User: What surface of the meromycolate extension acyl carrier protein from Alphaproteobacteria does this nanobody cover?

Target: MTREAIFNDLNEIFADVLDLGDLSLTEATIADDVEEWDSLSHIRLVVSIEQHYGFKFTTAEIEALKSVGDLVDCIQKKTG

Starting nanobody: EVQLVESGGGLVQAGGSLRLSCVASGIDVEDAPLAWYRQPPGNERDWVATIYVDLAVYADSVKGRFTVSRDNAKNTLYLQMNSLEPEDTATYYCWDEMKGIWGQGTLVTVSS

Predicted complex (target, then binder):
Amino acid sequence: MTREAIFNDLNEIFADVLDLGDLSLTEATIADDVEEWDSLSHIRLVVSIEQHYGFKFTTAEIEALKSVGDLVDCIQKKTG
Amino acid sequence: EVQLVESGGGLVQAGGSLRLSCVASGIDVEDAPLAWYRQPPGNERDWVATIYVDLAVYADSVKGRFTVSRDNAKNTLYLQMNSLEPEDTATYYCWDEMKGIWGQGTLVTVSS
């Protein structure tokens, strides 16, 4: 999948899970940039992404995620 | 058809330890995002801990004292509670985040 398509998906998933209206994620977005993105919602986001794309993250992949850009990289690898 | 059954609650003195169990049926605990919540008397349910795969996350109030884990062979979720405080007094519930199912709860009372 293209990075643009993945960002569009993630904007919807994040908005839904975090109960926000509109959200525009960037490559540099990190959890500290989004107040609603905490330890609990992080797991909820992971689960929702897995359901959406039909794959499972490994623990190592989840621990390596520092930014939305890292997340998109990982999704691209697992769906490509 | 999904059921979660908590057990292991009881009376314990402050500083003590207790391990709660949540036996699941209708799901595999290995694959499910499972959580512990607690409801102090007269209050709302508060999130305590969540485990998914090998990831465990905790509320700030319990970090370093509580450990969530599971036994896939027994299809059981655990909450090990150490250094208990009177503020930990609550009914503790097991929760399946994906299915939206609660267990019946198990009462933990911490006396000073």
């Amino acid at each position: 999948m293209t990075r643009e398509a993945i960002f569009n998906d993630l904007n919807e998933i994040f908005a839904d899970v975090l109960d926000l209206g509109d959200l525009s994620l960037t490559e540099a977005t990190i959890a500290d940039d989004v107040e609603e993105w905490d330890s609990l919602s992080h797991i909820r986001l992971v689960v929702s992404i897995e359901q959406h794309y039909g794959f499972k993250f490994t623990t190592a992949e989840i621990e390596a995620l520092k930014s939305v850009g890292d997340l998109v990289d990982c999704i691209q690898k697992k769906t490509g | 058809e999904v059921q979660l059954v908590e057990s292991g609650g009881g009376l314990v003195q402050a500083g003590g330890s207790l391990r709660l169990s949540c036996v699941a049926s209708g799901i595999d605990v290995e694959d499910a995002p499972l959580a512990w919540y607690r409801q102090p008397p007269g209050n709302e349910r508060d999130w305590v801990a969540t485990i998914y795969v090998d990831l465990a996350v905790y509320a700030d109030s319990v970090k370093g004292r509580f450990t969530v884990s599971r036994d896939n062979a027994k299809n059981t979720l655990y909450l090990q509670m150490n250094s208990l405080e009177p503020e930990d007094t609550a009914t503790y519930y097991c929760w399946d985040e994906m299915k939206g199912i609660w267990g019946q709860g198990t009462l933990v009372t911490v006396s000073s």

Advisor: It covers a mostly helical face, where the target's hydrophobic Leu40, Ile43, Val47 and Ile62 lie beside charged Arg44, Glu50 and Lys56. Numbering is sequential along each chain. The structures and binding effects described here, however plausible, are only computed predictions. Each design is compared with the template, meaning the best design so far.

User: What does T50V/D54Q/E97R do to the starting nanobody?

Advisor: It is expected to be a much weaker binder. In the template, Thr50 touches the target's Ile43, Asp54 touches Thr59, and Glu97 forms a salt bridge with Arg44. The variant has no reliable pose. An arginine facing Arg44 could replace attraction with repulsion, though any of these mutations may contribute.

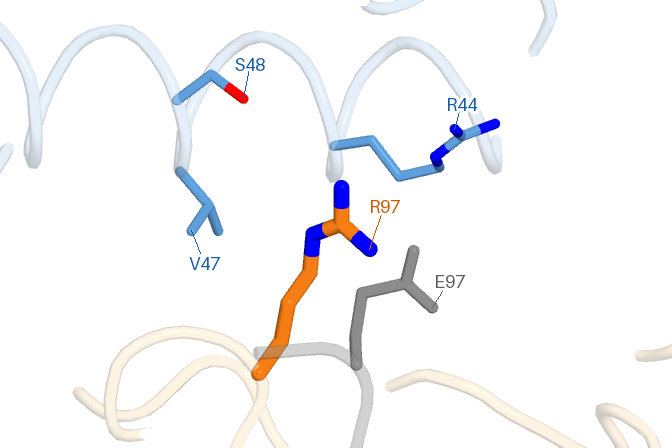
E97R beside target Arg44, Val47 and Ser48, with the old side chain gray, the new one orange and target residues blue. Only one of the repeated predictions is pictured each time, with dashes for its possible hydrogen bonds; some don't hold up in repeat predictions, and the text doesn't count them.

User: What about P33M/Y52F/D54Y?

Advisor: This ranks lower, and its placement is uncertain. The binder's Pro33 normally rests on the target's Val47, while Tyr52 lies against Ile43, Val47 and Glu50, hydrogen bonding to Glu50 and Lys56. Phenylalanine lacks tyrosine's hydroxyl, a possible cost that cannot be separated from the other mutations.

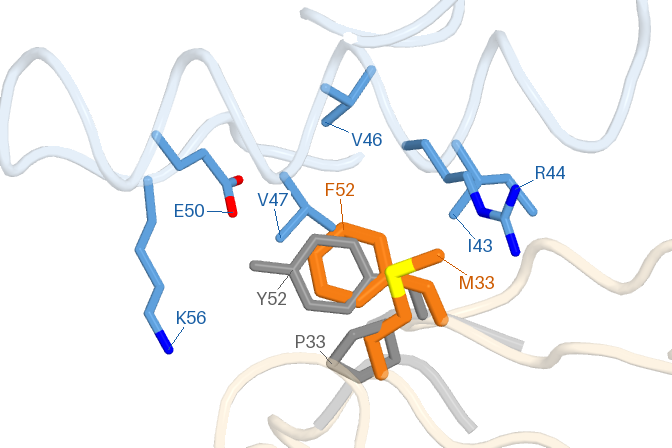
Y52F and P33M with target Ile43, Val47, Glu50 and Lys56.

User: And P33F alone?

Advisor: It is predicted to bind much more tightly and becomes the template. Where proline in CDR1 reaches only the target's Val47, phenylalanine spans Ile43, Arg44 and Val47, probably covering more nonpolar surface. Nearby, the binder's Thr50 shifts from Ile43 to Leu40, Asp54 trades packing for a hydrogen bond with Thr59, and Tyr52 loses its bond to Lys56.

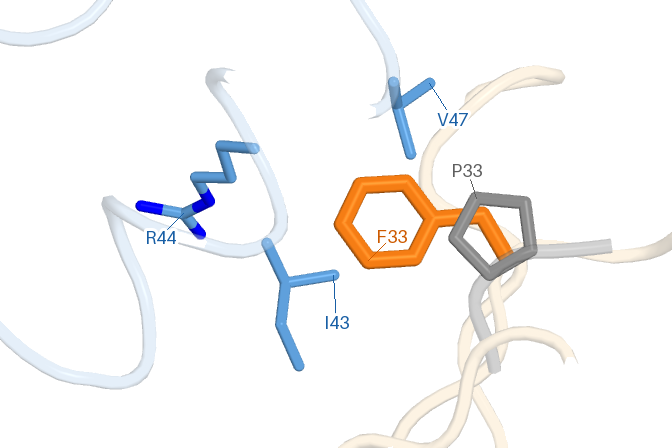
P33F with target Ile43, Arg44 and Val47.

User: How does F33T/T50A/Y52A fare?

Advisor: The predicted effect is strongly negative, and no dependable pose emerges. All three side chains shrink, including both rings covering the target's Ile43 and Val47. Lost packing and the loss of the hydrogen bond to Glu50 are likely explanations.

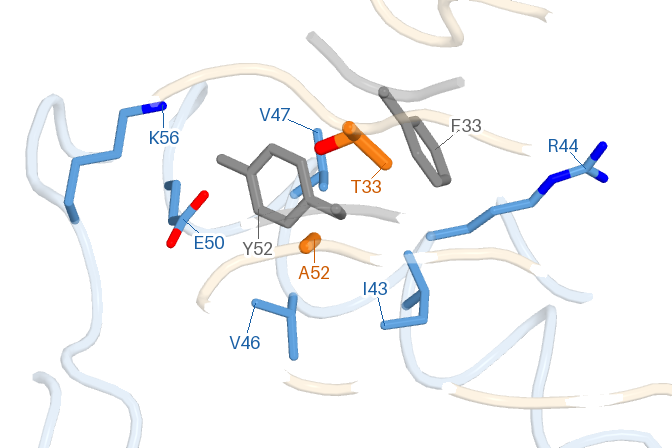
Y52A and F33T with target Ile43, Arg44, Val47 and Glu50.

User: What happens with L55M/V57A?

Advisor: The pair is predicted to be beneficial and is carried forward. In CDR2, Met55 keeps leucine's contacts with the target's Ile43 and Ile62 and adds Val46. Ala57 stays against Ser39 and Leu40 but gives up valine's contact with Ile43. A flexible chain beside a smaller neighbor may fit better, though neither mutation is tested alone.

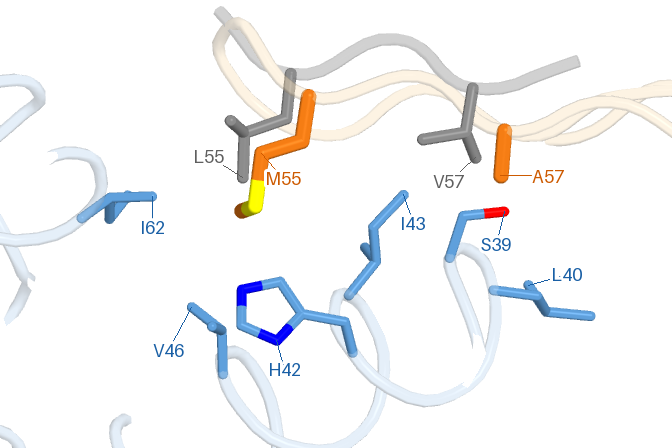
L55M and V57A with target Ser39, Leu40, Ile43, Val46 and Ile62.

User: And F33R/Y52W/A57Y?

Advisor: That design ranks far lower and cannot be placed with confidence. It brings positive charge near the target's Arg44, enlarges the ring beside Glu50, and puts a bulky group where alanine meets Ser39 and Leu40. Repulsion or crowding could be responsible.

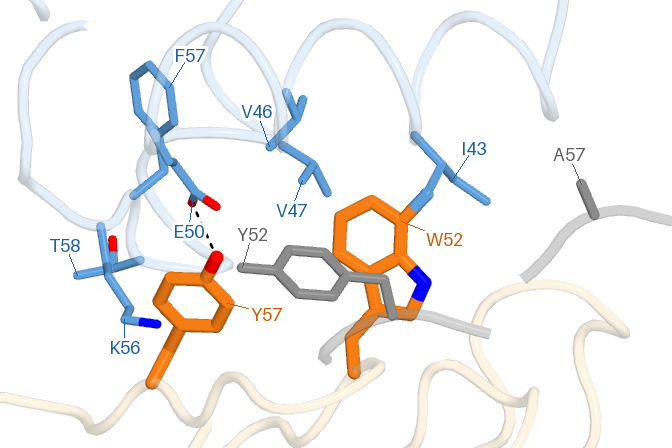
Y52W and A57Y with target Ile43, Val47, Glu50 and Lys56.

User: What does E97W do?

Advisor: It is predicted to bind much more weakly. Tryptophan in CDR3 still lies against the target's Arg44, but glutamate's salt bridge is gone. As the only mutation, it suggests that complementary charge matters more here than added surface.

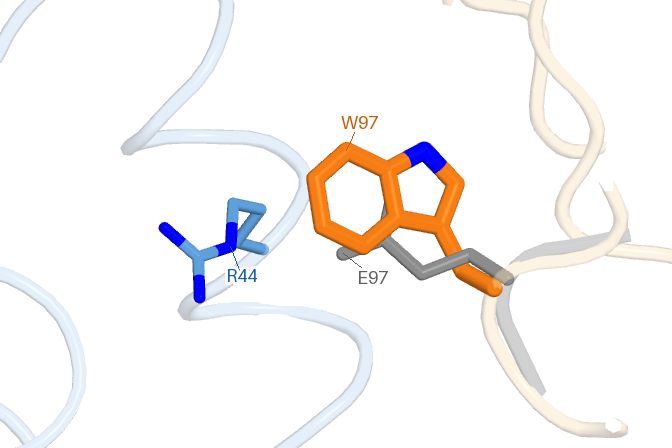
E97W beside target Arg44.

User: How about D28T/D54V/K99R?

Advisor: This is expected to be a stronger binder, so it becomes the template. Val54 gives up aspartate's hydrogen bond to the target's Thr59, but still touches that residue and also reaches Ile62. Binder positions 28 and 99 have no stable target contact before or after. Nonpolar packing by valine is thus a plausible cause, although it is not isolated.

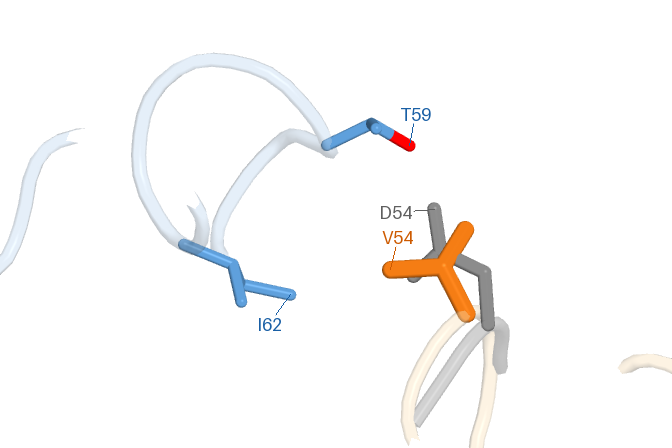
D54V with target Thr59 and Ile62.

User: What is the effect of M55L/R99N?

Advisor: It is predicted to be neutral, and the template stays. Leucine meets the target's Ile43, Val46 and Ile62, as methionine does, plus His42. Position 99 still makes no lasting contact. Either hydrophobic chain seems to suit 55, which cautions against crediting methionine alone for the earlier gain.

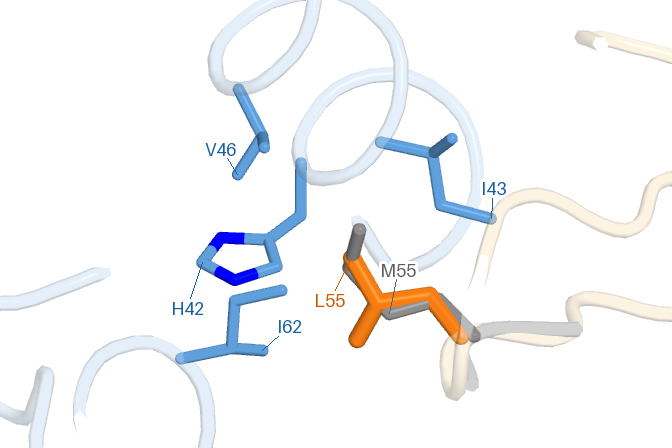
M55L with target His42, Ile43, Val46 and Ile62.

User: And F33Y?

Advisor: The predicted effect is negative. Tyrosine keeps the target's Ile43 and Val47 but loses Arg44, and the binder's Glu97 loses its salt bridge to that arginine. The added hydroxyl may disturb this arrangement, and a new contact between the binder's Val53 and Ile62 apparently does not compensate.

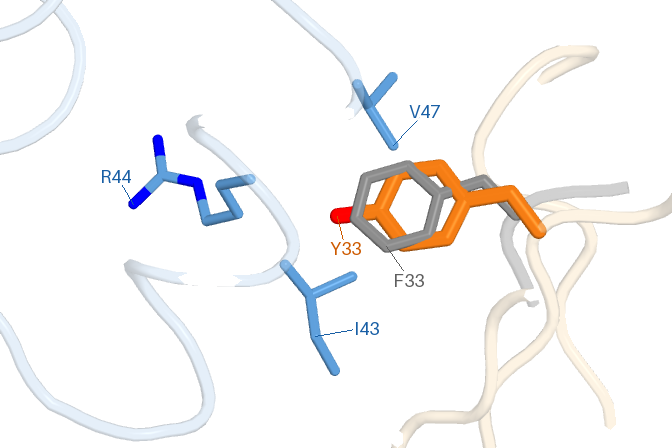
F33Y with target Ile43, Arg44 and Val47.

User: What about V53A?

Advisor: It ranks about level with the template and is not kept. Valine has no consistent target contact here, and alanine only grazes the target's Ile62, so little changes at the interface.

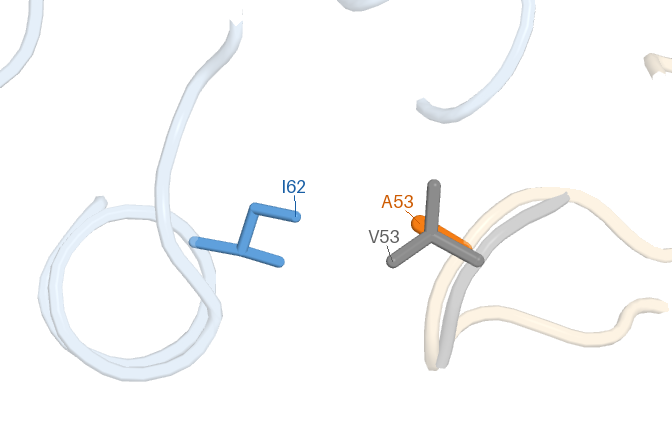
V53A near target Ile62.

User: And A56T?

Advisor: No real change in binding is predicted, so Ala56 stays. Alanine and threonine both just brush the target's Ile43, suggesting a peripheral position.

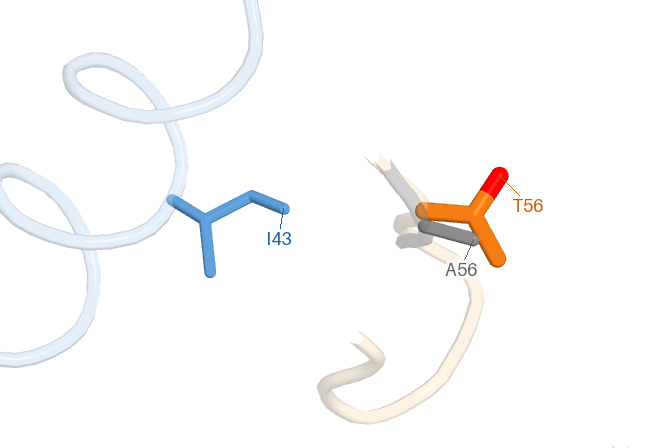
A56T near target Ile43.

User: How does V53A/G100D compare?

Advisor: The pair is predicted to be neutral and is not adopted. Ala53 again skims the target's Ile62, while neither glycine nor aspartate at 100 makes a steady contact. The new charge appears to find no partner.

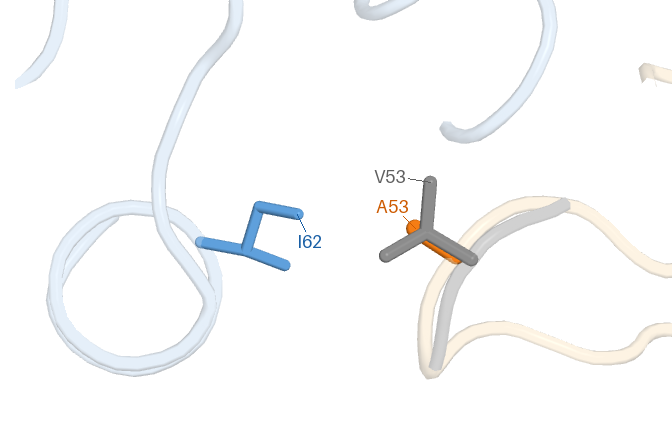
V53A alongside target Ile62.

User: What does F33D/T50D/E97R do?

Advisor: It is predicted to be highly deleterious, with no trustworthy pose. Aspartates replace side chains that cover the target's Leu40, Ile43 and Val47, where burying charge is probably costly. Arginine at 97 also removes the acidic partner of Arg44.

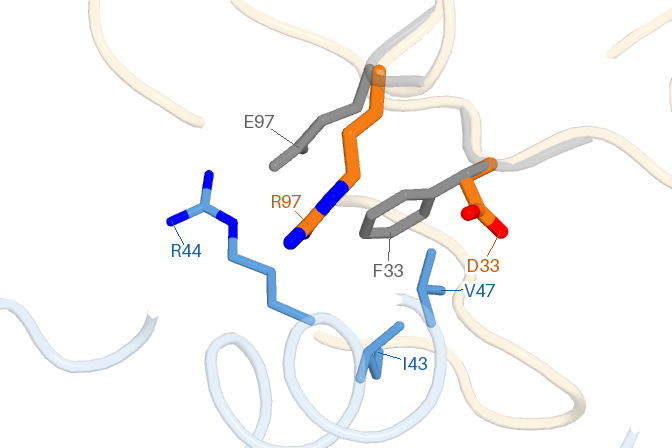
E97R and F33D, laid onto the earlier design's pose, with target Ile43, Arg44 and Val47.

User: And Y52R?

Advisor: This is expected to be a far weaker binder. Arginine still touches the target's Ile43 and Val47 and replaces tyrosine's hydrogen bond to Glu50 with a salt bridge, but it sits close to the positive Lys56. That repulsion and the missing aromatic ring likely outweigh the new pairing.

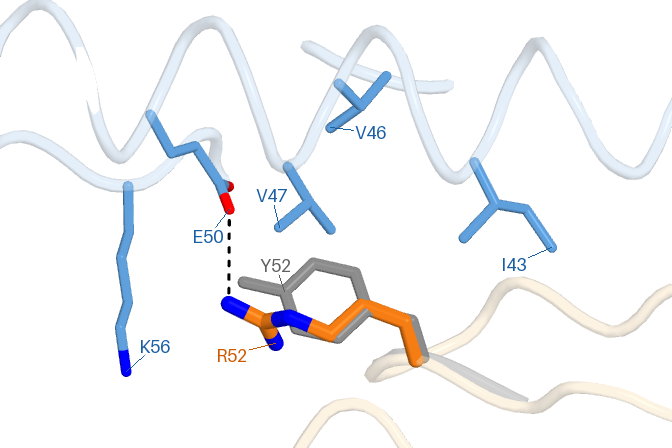
Y52R with target Ile43, Val47, Glu50 and Lys56.

User: What about F33E/M55L/M98F?

Advisor: It ranks much lower, and its pose is unresolved. Glutamate replaces the ring over the target's Ile43 and Val47, making it the main suspect, since Leu55 is tolerated in an earlier design. The binder's Met98 only lightly touches Val47 and Gln51, but phenylalanine there could also contribute.

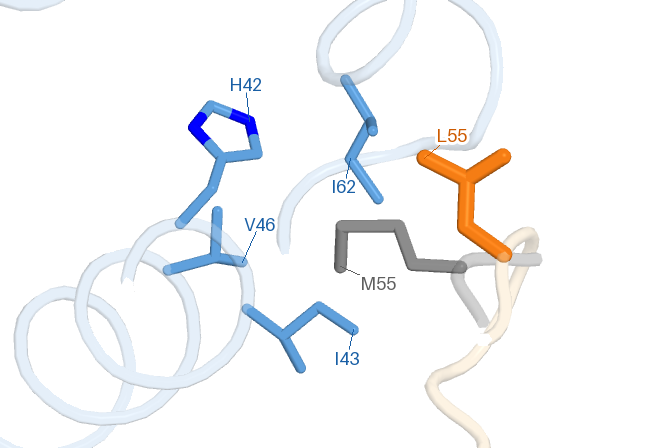
M55L, laid onto the earlier design's pose, with target His42, Ile43, Val46 and Ile62.

User: Which design is best overall?

Advisor: The one carrying D28T/P33F/D54V/L55M/V57A/K99R. It is predicted to bind much more tightly than the start, with a confidently modelled interface.

Final nanobody: EVQLVESGGGLVQAGGSLRLSCVASGITVEDAFLAWYRQPPGNERDWVATIYVVMAAYADSVKGRFTVSRDNAKNTLYLQMNSLEPEDTATYYCWDEMRGIWGQGTLVTVSS

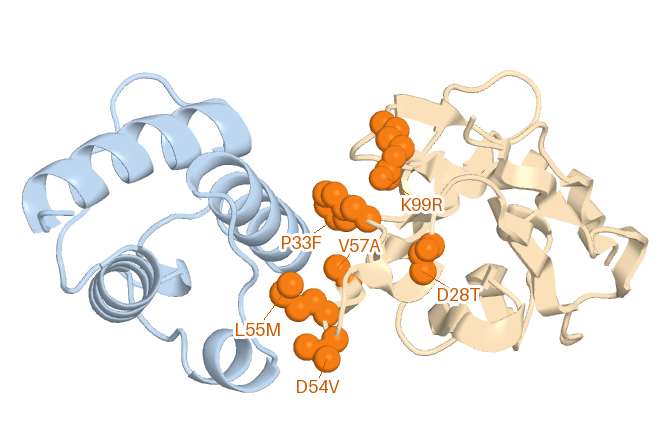
The final complex, with the target pale blue, the binder pale orange and side chains that differ from the start as orange spheres.

User: What does this target want from a binder?

Advisor: The predictions favor hydrophobic cover with well-placed polar partners. The clearest preferences are phenylalanine at binder position 33 over the target's Ile43, Arg44 and Val47, tyrosine at 52 hydrogen bonding to Glu50, and glutamate at 97 pairing with Arg44.

Around these, the favored design has Val54 against Thr59 and Ile62, methionine at 55 (leucine also serves) against Ile43, Val46 and Ile62, and small Ala57 by Ser39 and Leu40. The binder's Trp47 and Thr50 also cover Leu40. Positions 53, 56, 99 and 100 tolerate the mutations tried.

The predictions argue against losing the Arg44 salt bridge, adding a hydroxyl to the ring at 33, or placing positive charge near Lys56. Less certainly, since those mutations come in combinations, they also disfavor shrinking the rings at 33 and 52 or putting charges over the hydrophobic patch.